The target is the holo-[acyl-carrier-protein] synthase of Eggerthellaceae, an enzyme that attaches the phosphopantetheine arm to acyl carrier protein. The binder is a nanobody, and its residues are numbered straight along the chain rather than by an antibody scheme. No binding measurements stand behind this account: the structures and the effects of every replacement are computed.

Target sequence: MIIGIGTDILEHEQLAALDGKWDDAFFRRTFTPAEHAEALASTNPLHYFAGRFCVKESVIKAFNGWAETAQMKDIETLSDPTGEPRVYMRGALEGVLPDDTHVHVSISHDKHFSVAFVVGERP

Starting nanobody: QVQLVESGGGLVQPGGSLRLSCAASRSILNFSVMGWYRQAPGKERESVASHFRGRYIYYADSVKGRFTISRDNAKNTVYLQMNSLKPEDTAVYYCTTYDQVLREQSWGQGTQVTVSS

In silico complex, binder last:
């Protein structure tokens, strides 16, 4: 049973326009240390940050009533060993979704845009 | 290209207030990013305040609680209200914007703020 769906699209240059450094207030408040580390290790940190921001927005859209108190850093997306993105609910979002909820994510990008798609489901 | 003109800088005593204005040459309704940056002599430019996608507002730790970014859509103007000013706030302040329709970033030429007793 699908209990939520969300998507978000972001032009990379919008995020670049905030960039003084990857460590300024926006990036420090929005992304976890682990997300920062993955972004800086990637071939294109801007694309990586944009994709992860789209996931955060998509999760908020997918789980509107549950995610009302969420901060952006409570939604963490990390690559698993095969390179697939996995979403983790951290901090104030721990235990907020119904038991046995599975959260699926897909991220895509081209030269100018990143997009994310989030589906929440239960058996 | 959008033209951005900052005003409202000047000399102020510690503890005082200033309001900076950034007047845009076109409607700011398409600005997905509006921000204030500052640069002190011999230092790198740093982000002070930003307004992202019409709802996310961020402040540098050094100014949080003292500075407020806002906008007036009718006047096509972005503001920075600066309260409880300190000598460390002395810098040239720049306005920046990103127009999501034209896909262009623009910068103002800056306004000087000096906080001195």
């Amino acid at each position: 049973m699908i209990i939520g769906i969300g998507t978000d699209i972001l032009e990379h240059e919008q995020l670049a326009a905030l960039d003084g450094k990857w460590d300024d207030a926006f990036f420090r408040r929005t992304f976890t240390p682990a997300e920062h580390a993955e972004a800086l290790a990637s071939t294109n940190p801007l694309h990586y940050f944009a994709g992860r921001f789209c996931v955060k927005e998509s999760v908020i859209k997918a789980f509107n009533g549950w995610a009302e108190t969420a901060q952006m850093k409570d939604i963490e997306t990390l690559s698993d060993p095969t390179g697939e993105p996995r979403v983790y609910m951290r901090g104030a979002l721990e235990g907020v979704l119904p038991d046995d909820t599975h959260v699926h994510v897909s991220i895509s990008h081209d030269k100018h845009f990143s997009v994310a798609f989030v589906v929440g489901e239960r058996p | 290209q959008v033209q951005l003109v900052e005003s409202g800088g000047g000399l102020v005593q510690p503890g005082g207030s200033l309001r900076l204005s950034c007047a845009a040459s076109r409607s700011i309704l398409n600005f997905s990013v509006m921000g204030w940056y500052r640069q002190a002599p011999g230092k790198e430019r740093e982000s002070v305040a930003s307004h992202f996608r019409g709802r996310y507002i961020y402040y540098a730790d050094s100014v949080k609680g003292r500075f407020t970014i806002s906008r007036d859509n009718a006047k096509n103007t972005v503001y920075l209200q600066m309260n409880s000013l300190k000598p460390e706030d002395t810098a040239v302040y720049y306005c920046t914007t990103y127009d999501q329709v034209l896909r262009e970033q623009s910068w103002g030429q800056g306004t000087q703020v000096t906080v001195s007793s």

In the starting model, the nanobody sits across a helical stretch of the target running from E13 to L18, beside a strand that includes D8 to E11. Two binder aromatics anchor opposite sides. In CDR2, F52 lies among target residues Q14, L15, L18, F26 and F53; in CDR3, Y98 rests against E11, E13, Q14 and A17 and hydrogen-bonds to E11. Charge pairs surround them: binder R53 with target D8, R55 with E57, D61 with R28, E44 with K21, and R103 with E11. Y56 and Y58 add further aromatic contact and hydrogen bonds, to E57 and T30 respectively. Each candidate below carries one replacement and is compared with the working design, the best found so far.

**Candidate 1: V33I**

V33I lengthens a nonpolar side chain in CDR1. Set against the working design, the variant is predicted to bind more weakly. V33 touches target residues Q14, A17 and L18, whereas I33 keeps only a marginal contact with Q14. Elsewhere, Y37 loses its hydrogen bond to the backbone of L18, E44 its salt bridge with K21, and F52 its contact with Q14; R53 gains a salt bridge with E57. The extra bulk probably fits poorly here. V33 stays.

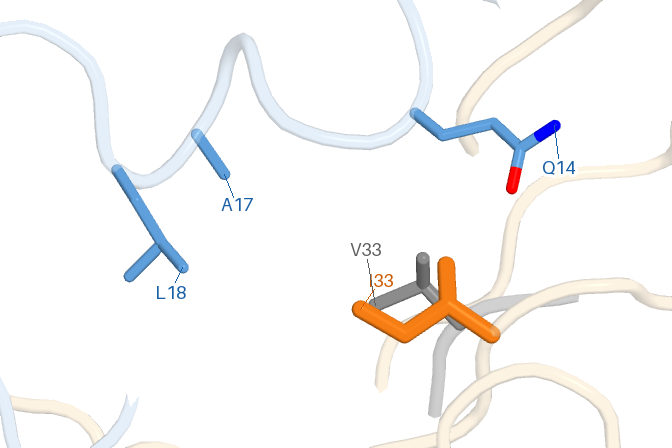
V33I in close-up, with the old side chain in gray, the new one in orange and target residues Q14, A17 and L18 in blue. The close-ups each come from a single predicted structure, whose polar contacts are dashed; only those that persist from model to model count as bonds in the text.

**Candidate 2: R103L**

R103L exchanges a positively charged CDR3 side chain for a nonpolar one. The predicted consequence is greatly weakened binding. R103 lies against target E11 and forms a salt bridge with it; L103 still touches E11 but cannot pair with its charge. That loss is the likely reason, although S32 also loses contact with Q14 and R53 with L10, while R53 gains a salt bridge with E57. The working design keeps R103.

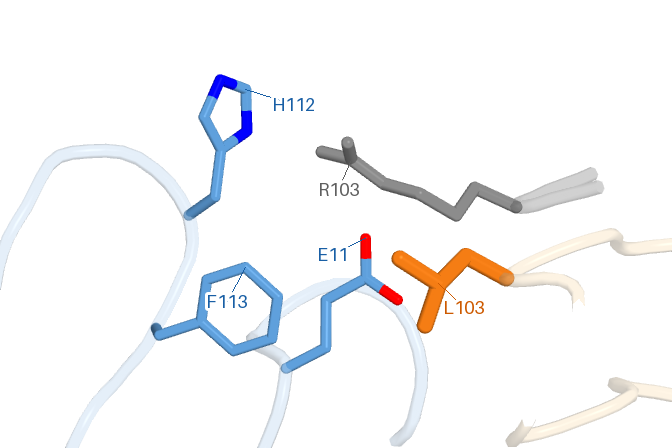
R103L in close-up, with target residues E11, H112 and F113.

**Candidate 3: Y58P**

Y58P replaces an aromatic CDR2 residue with proline. Binding to the target is predicted to be greatly diminished by it. Y58 lies against target F26 and R29 and hydrogen-bonds to T30. The variant's placement is too uncertain to describe new contacts, but proline has neither an aromatic ring nor a hydroxyl group, so it plausibly cannot replace what tyrosine supplies. Y58 remains.

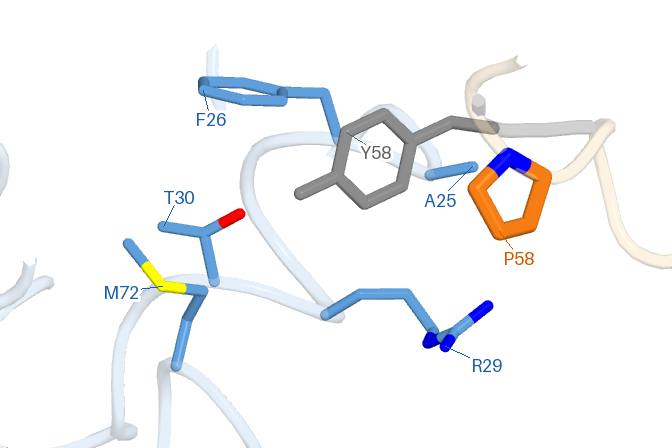
Y58P laid onto the earlier design's pose, with target residues A25, F26, R29, T30 and M72.

**Candidate 4: S50I**

S50I puts a larger, nonpolar side chain in place of a small polar one in CDR2. The replacement is predicted to improve binding. S50 makes only slight contact with target L18, while I50 lies firmly against it, a match of nonpolar surfaces that probably helps. Around it, the backbone of R45 gains a hydrogen bond to K21 and S47 gains one to D24; S32 loses its hydrogen bond to Q14, and V33 its contact with L18. I50 enters the working design.

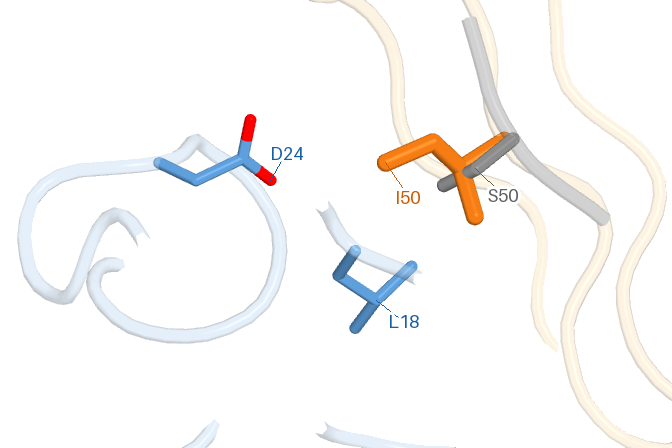
S50I in close-up, with target residues L18 and D24.

**Candidate 5: F52E**

F52E turns a CDR2 aromatic into an acid. Compared with the working design, the variant is predicted to bind far more weakly. F52 sits among target Q14, L15, F26 and F53, a largely nonpolar setting. No reliable pose emerges for E52, so its contacts remain unknown; a negative charge in such surroundings is a likely source of trouble. F52 is retained.

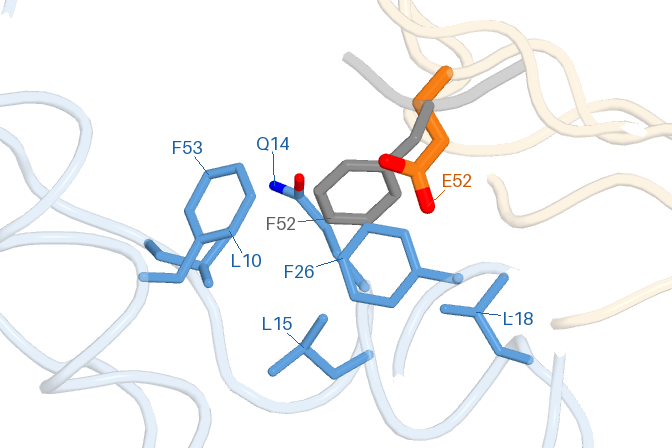
F52E laid onto the earlier design's pose, with target residues L10, Q14, L15, L18, F26 and F53.

**Candidate 6: Y98N**

Y98N exchanges the large CDR3 aromatic for a smaller polar residue. The expected consequence is much weaker binding. Y98 hydrogen-bonds to target E11 and lies against E11, E13, Q14 and A17. N98 touches only Q14, though it hydrogen-bonds to the backbone of E13 and its own backbone bonds to Q14. Q100 also gains contacts with I9 and E11, while Y37 and F52 shift theirs. The new polar contacts apparently do not make up for the lost aromatic surface. Y98 stays.

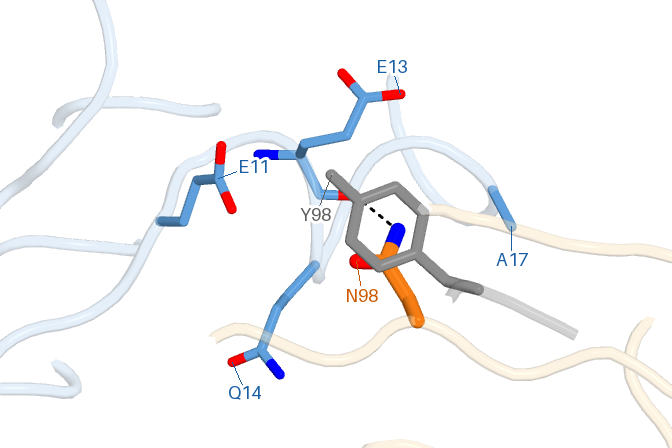
Y98N in close-up, with target residues E11, E13, Q14 and A17.

**Candidate 7: I50W**

I50W places a much larger aromatic at the CDR2 position now held by isoleucine. Binding to the target is predicted to be diminished by it. Both I50 and W50 lie against target L18, and no other contact change is seen. The contacts therefore do not explain the decline; they show only that reaching L18 is not sufficient. The working design keeps I50.

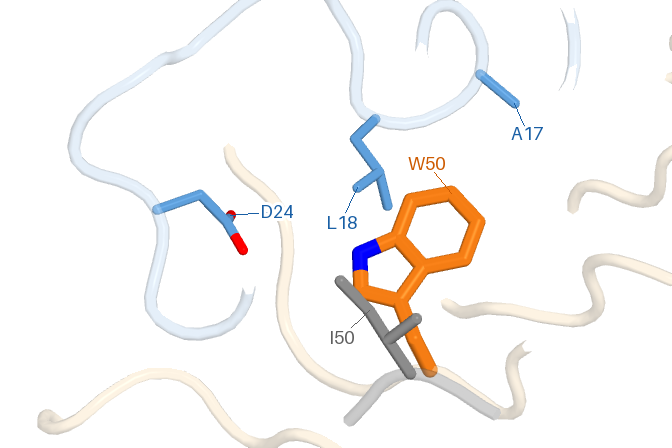
I50W in close-up, with target residues A17, L18 and D24.

**Candidate 8: Y98I**

Y98I substitutes a nonpolar, non-aromatic side chain in CDR3. It is predicted to weaken binding greatly. Y98 contributes its hydrogen bond to target E11 and broad contact with E11, E13, Q14 and A17. The position of I98 cannot be modelled with confidence, but isoleucine lacks both the ring and the hydroxyl, which may account for the loss. Y98 is kept again.

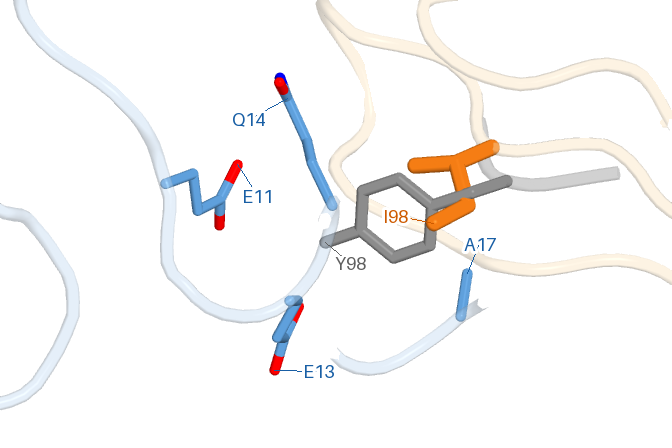
Y98I in close-up, with target residues E11, E13, Q14 and A17.

**Candidate 9: Y59N**

Y59N replaces a CDR2 tyrosine with asparagine. The variant and the working design are predicted to bind about equally well. At this position the contact is a hydrogen bond from the binder's backbone to target R29, and it is present with either residue. Because the side chain takes no part in that bond, it is reasonable that changing it matters little. With no predicted gain, Y59 stays.

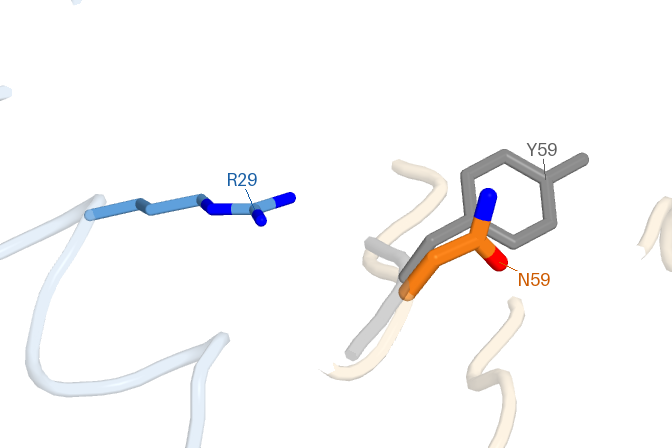
Y59N in close-up, with target residue R29.

**Candidate 10: R53H**

R53H swaps a long, positively charged CDR2 side chain for a shorter ring. The predicted consequence is binding much as before. R53 forms a salt bridge with target D8, hydrogen-bonds to the backbone of I9, and touches L10 and F53; H53 has only a hydrogen bond to Q14. S32 also bonds to Q14, and Y37 and Y58 gain contacts with A17 and A25, but Y37 loses L18 and D19, and R45 loses K21. These gains may offset the losses, though the contacts do not settle it. R53 is retained.

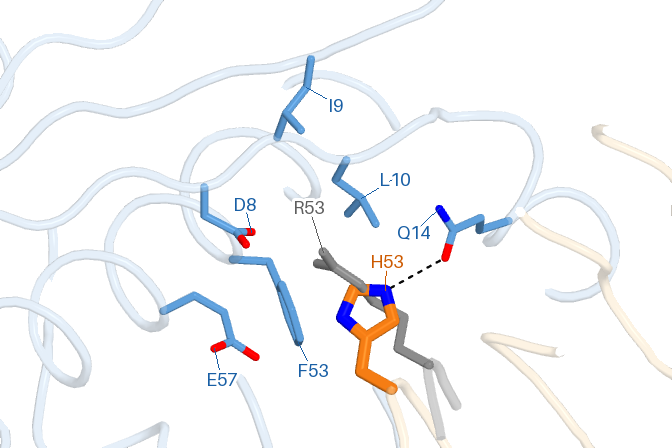
R53H in close-up, with target residues D8, I9, L10, Q14, F53 and E57.

**Candidate 11: M34I**

M34I exchanges one nonpolar CDR1 residue for another. Binding to the target is predicted to be essentially unaffected by it. Neither M34 nor I34 holds a lasting contact with the target, which fits the small effect. The one change noted lies elsewhere: D61 loses a salt bridge with target R29. M34 remains in the working design.

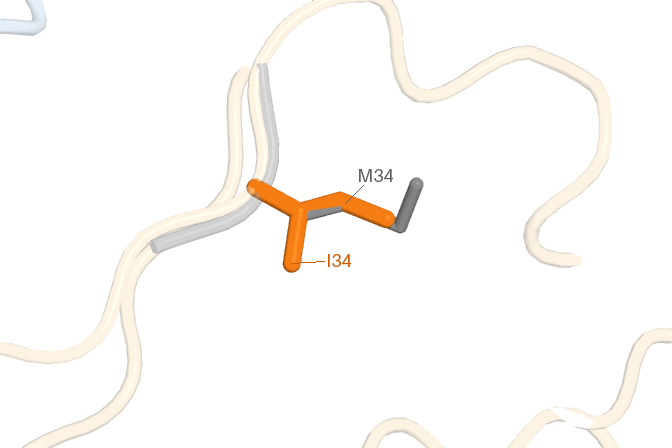
M34I in close-up, where no target residue is near enough to be drawn.

**Candidate 12: R103T**

R103T replaces the CDR3 arginine with a short, uncharged polar residue. It is predicted to weaken binding. In the current working design, R103 pairs with target E11 through a salt bridge and lies against both E11 and F113. T103 only grazes E11. Losing the positive charge, and with it the salt bridge, is the probable cause. R103 stays.

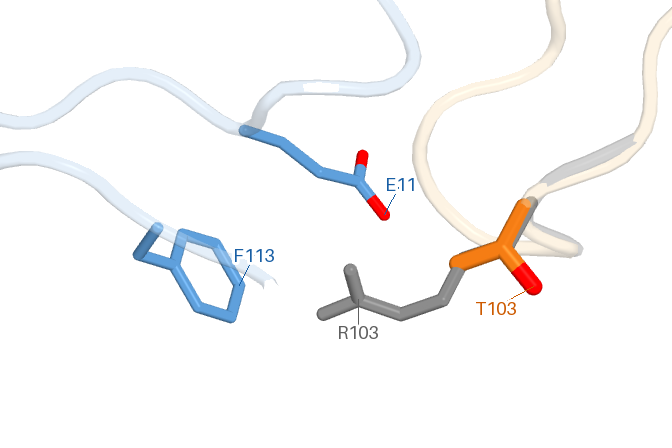
R103T in close-up, with target residues E11 and F113.

**Candidate 13: R103L**

R103L returns, this time with I50 in place. Against the working design, the variant is predicted to bind far more weakly. The salt bridge with target E11 disappears, as does contact with F113, leaving L103 with a faint touch on E11. As with threonine, the missing charge is the likeliest explanation; a nonpolar side chain does not compensate for it. The working design is unchanged.

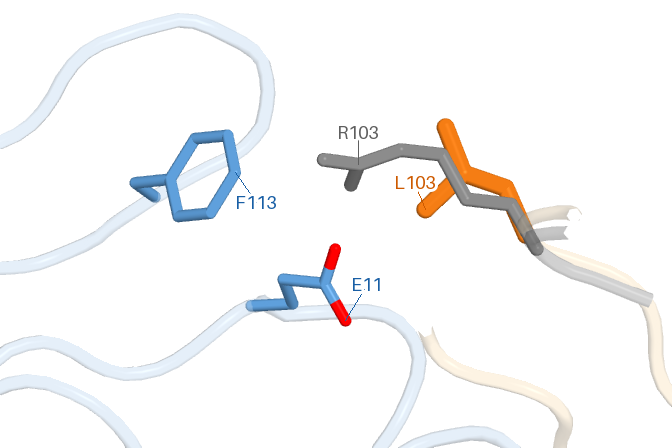
R103L in close-up on the design carrying I50, with target residues E11 and F113.

**Candidate 14: Y98G**

Y98G removes the side chain from the central CDR3 position. The predicted consequence is greatly weakened binding. Y98 bonds to target E11 and covers parts of E11, E13, Q14 and A17. Glycine has no side chain with which to do either, a sufficient likely reason even though its modelled position is unreliable. Y98 is retained.

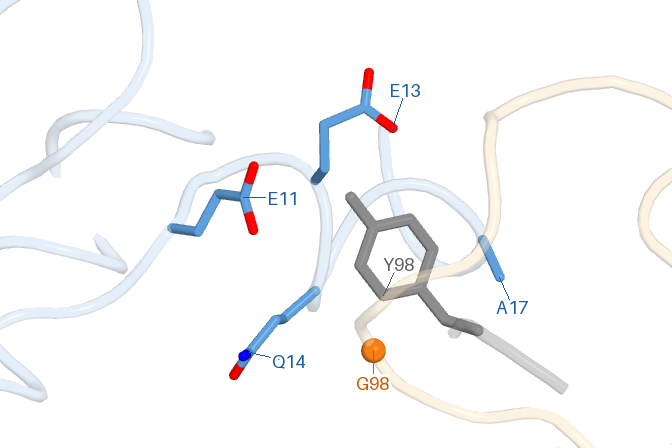
Y98G in close-up, with target residues E11, E13, Q14 and A17.

**Candidate 15: S32A**

S32A exchanges a small polar CDR1 residue for a small nonpolar one. Binding to the target is predicted to be enhanced by it. S32 and A32 both lie against target Q14, so the local contact hardly changes. Elsewhere, Y58 gains contact with A25 and W107 with A17, while Y37 loses L18 and D19, and F52 loses Q14. Shedding a hydroxyl that has no hydrogen bond to the target in the working design may help, but the contacts do not prove it. A32 joins I50 in the working design.

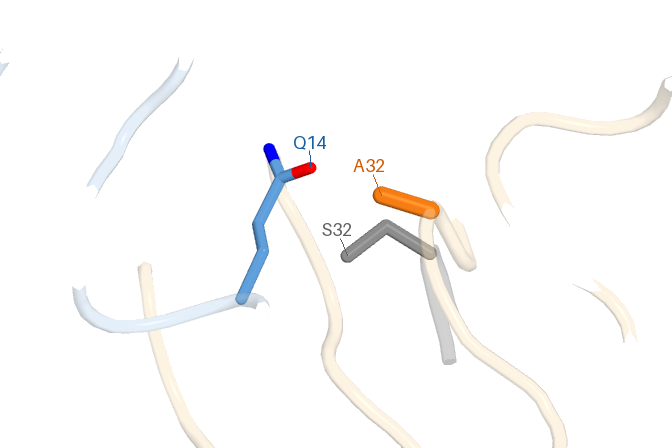
S32A in close-up, with target residue Q14.

**Candidate 16: Y98N**

Y98N is examined again, now beside A32 and I50. It is predicted to weaken binding greatly. Y98 hydrogen-bonds to target E11 and touches E11, E13 and Q14; N98 keeps contact with Q14 and bonds to the backbone of E13. R53 gains a salt bridge with E57. As before, polar contacts seem a poor substitute for the aromatic ring. Y98 stays.

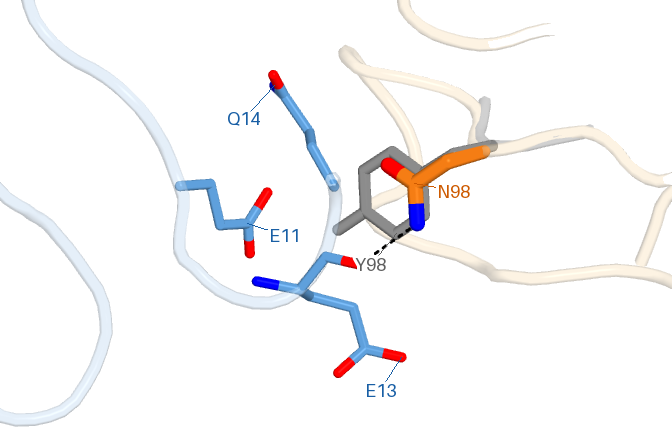
Y98N in close-up on the design carrying A32 and I50, with target residues E11, E13 and Q14.

**Candidate 17: A32Y**

A32Y puts a large aromatic where the small CDR1 alanine sits. Compared with the working design, the variant is predicted to bind far more weakly. A32 lies against target Q14, but Y32 holds no lasting contact. F52 regains Q14, while the backbone of Y59 loses its hydrogen bond to R29 and W107 its contact with A17. The added bulk is probably poorly accommodated. A32 is kept.

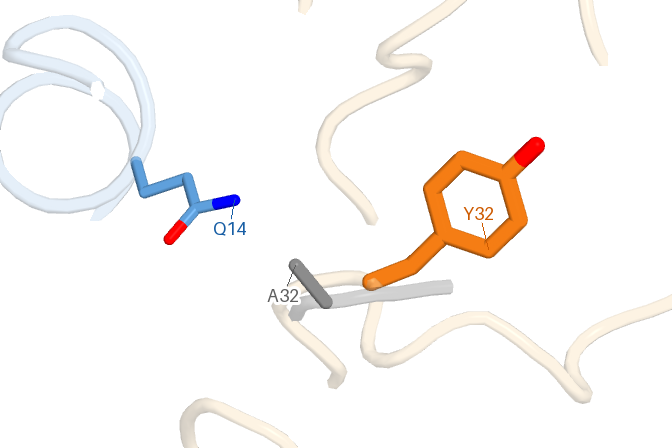
A32Y in close-up, with target residue Q14.

**The final design**

The best design overall carries S50I + S32A, and is predicted to bind far better than the starting nanobody.

Final nanobody: QVQLVESGGGLVQPGGSLRLSCAASRSILNFAVMGWYRQAPGKERESVAIHFRGRYIYYADSVKGRFTISRDNAKNTVYLQMNSLKPEDTAVYYCTTYDQVLREQSWGQGTQVTVSS

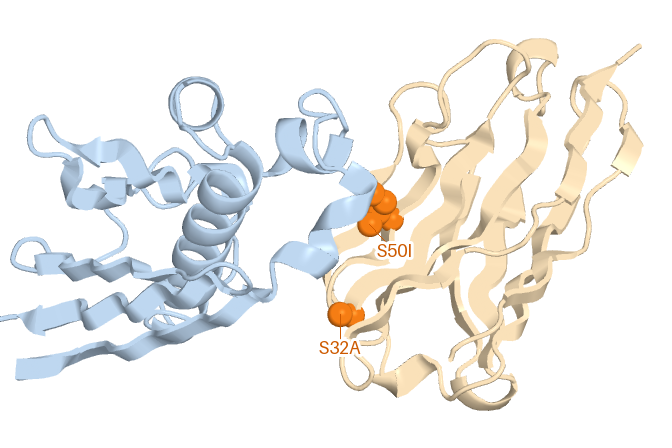
The whole final complex, with the target in pale blue, the binder in pale orange, and the side chains that differ from the start, A32 and I50, as orange spheres.

**What this target wants from a binder**

The predictions favor an aromatic center with charges matched around it. Position 98 calls for tyrosine, facing target E11, E13 and Q14: asparagine, isoleucine and glycine are all predicted to be far worse. Position 52 favors phenylalanine among L15, F26 and F53, and an acid there should be avoided. Position 58 favors tyrosine over proline, beside F26, R29 and T30.

At position 103, a positive charge opposite E11 is favored; threonine costs binding and leucine costs more. Other charge pairs, such as R55 with E57 and E44 with K21, appear in the final model but were not tested by replacement. R53 pairs with D8, yet histidine is predicted to do about as well there, so that salt bridge may not be essential.

Size matters near Q14 and L18. Position 50 favors isoleucine over both serine and tryptophan, position 33 favors valine over isoleucine, and position 32 favors alanine over serine and especially over tyrosine. Positions 34 and 59 tolerate the replacements tried, consistent with side chains that contribute little direct contact. The broader caution is to avoid judging a replacement by its contacts alone: tryptophan at position 50 still reaches L18, and asparagine at position 98 gains hydrogen bonds, yet both are predicted to weaken binding.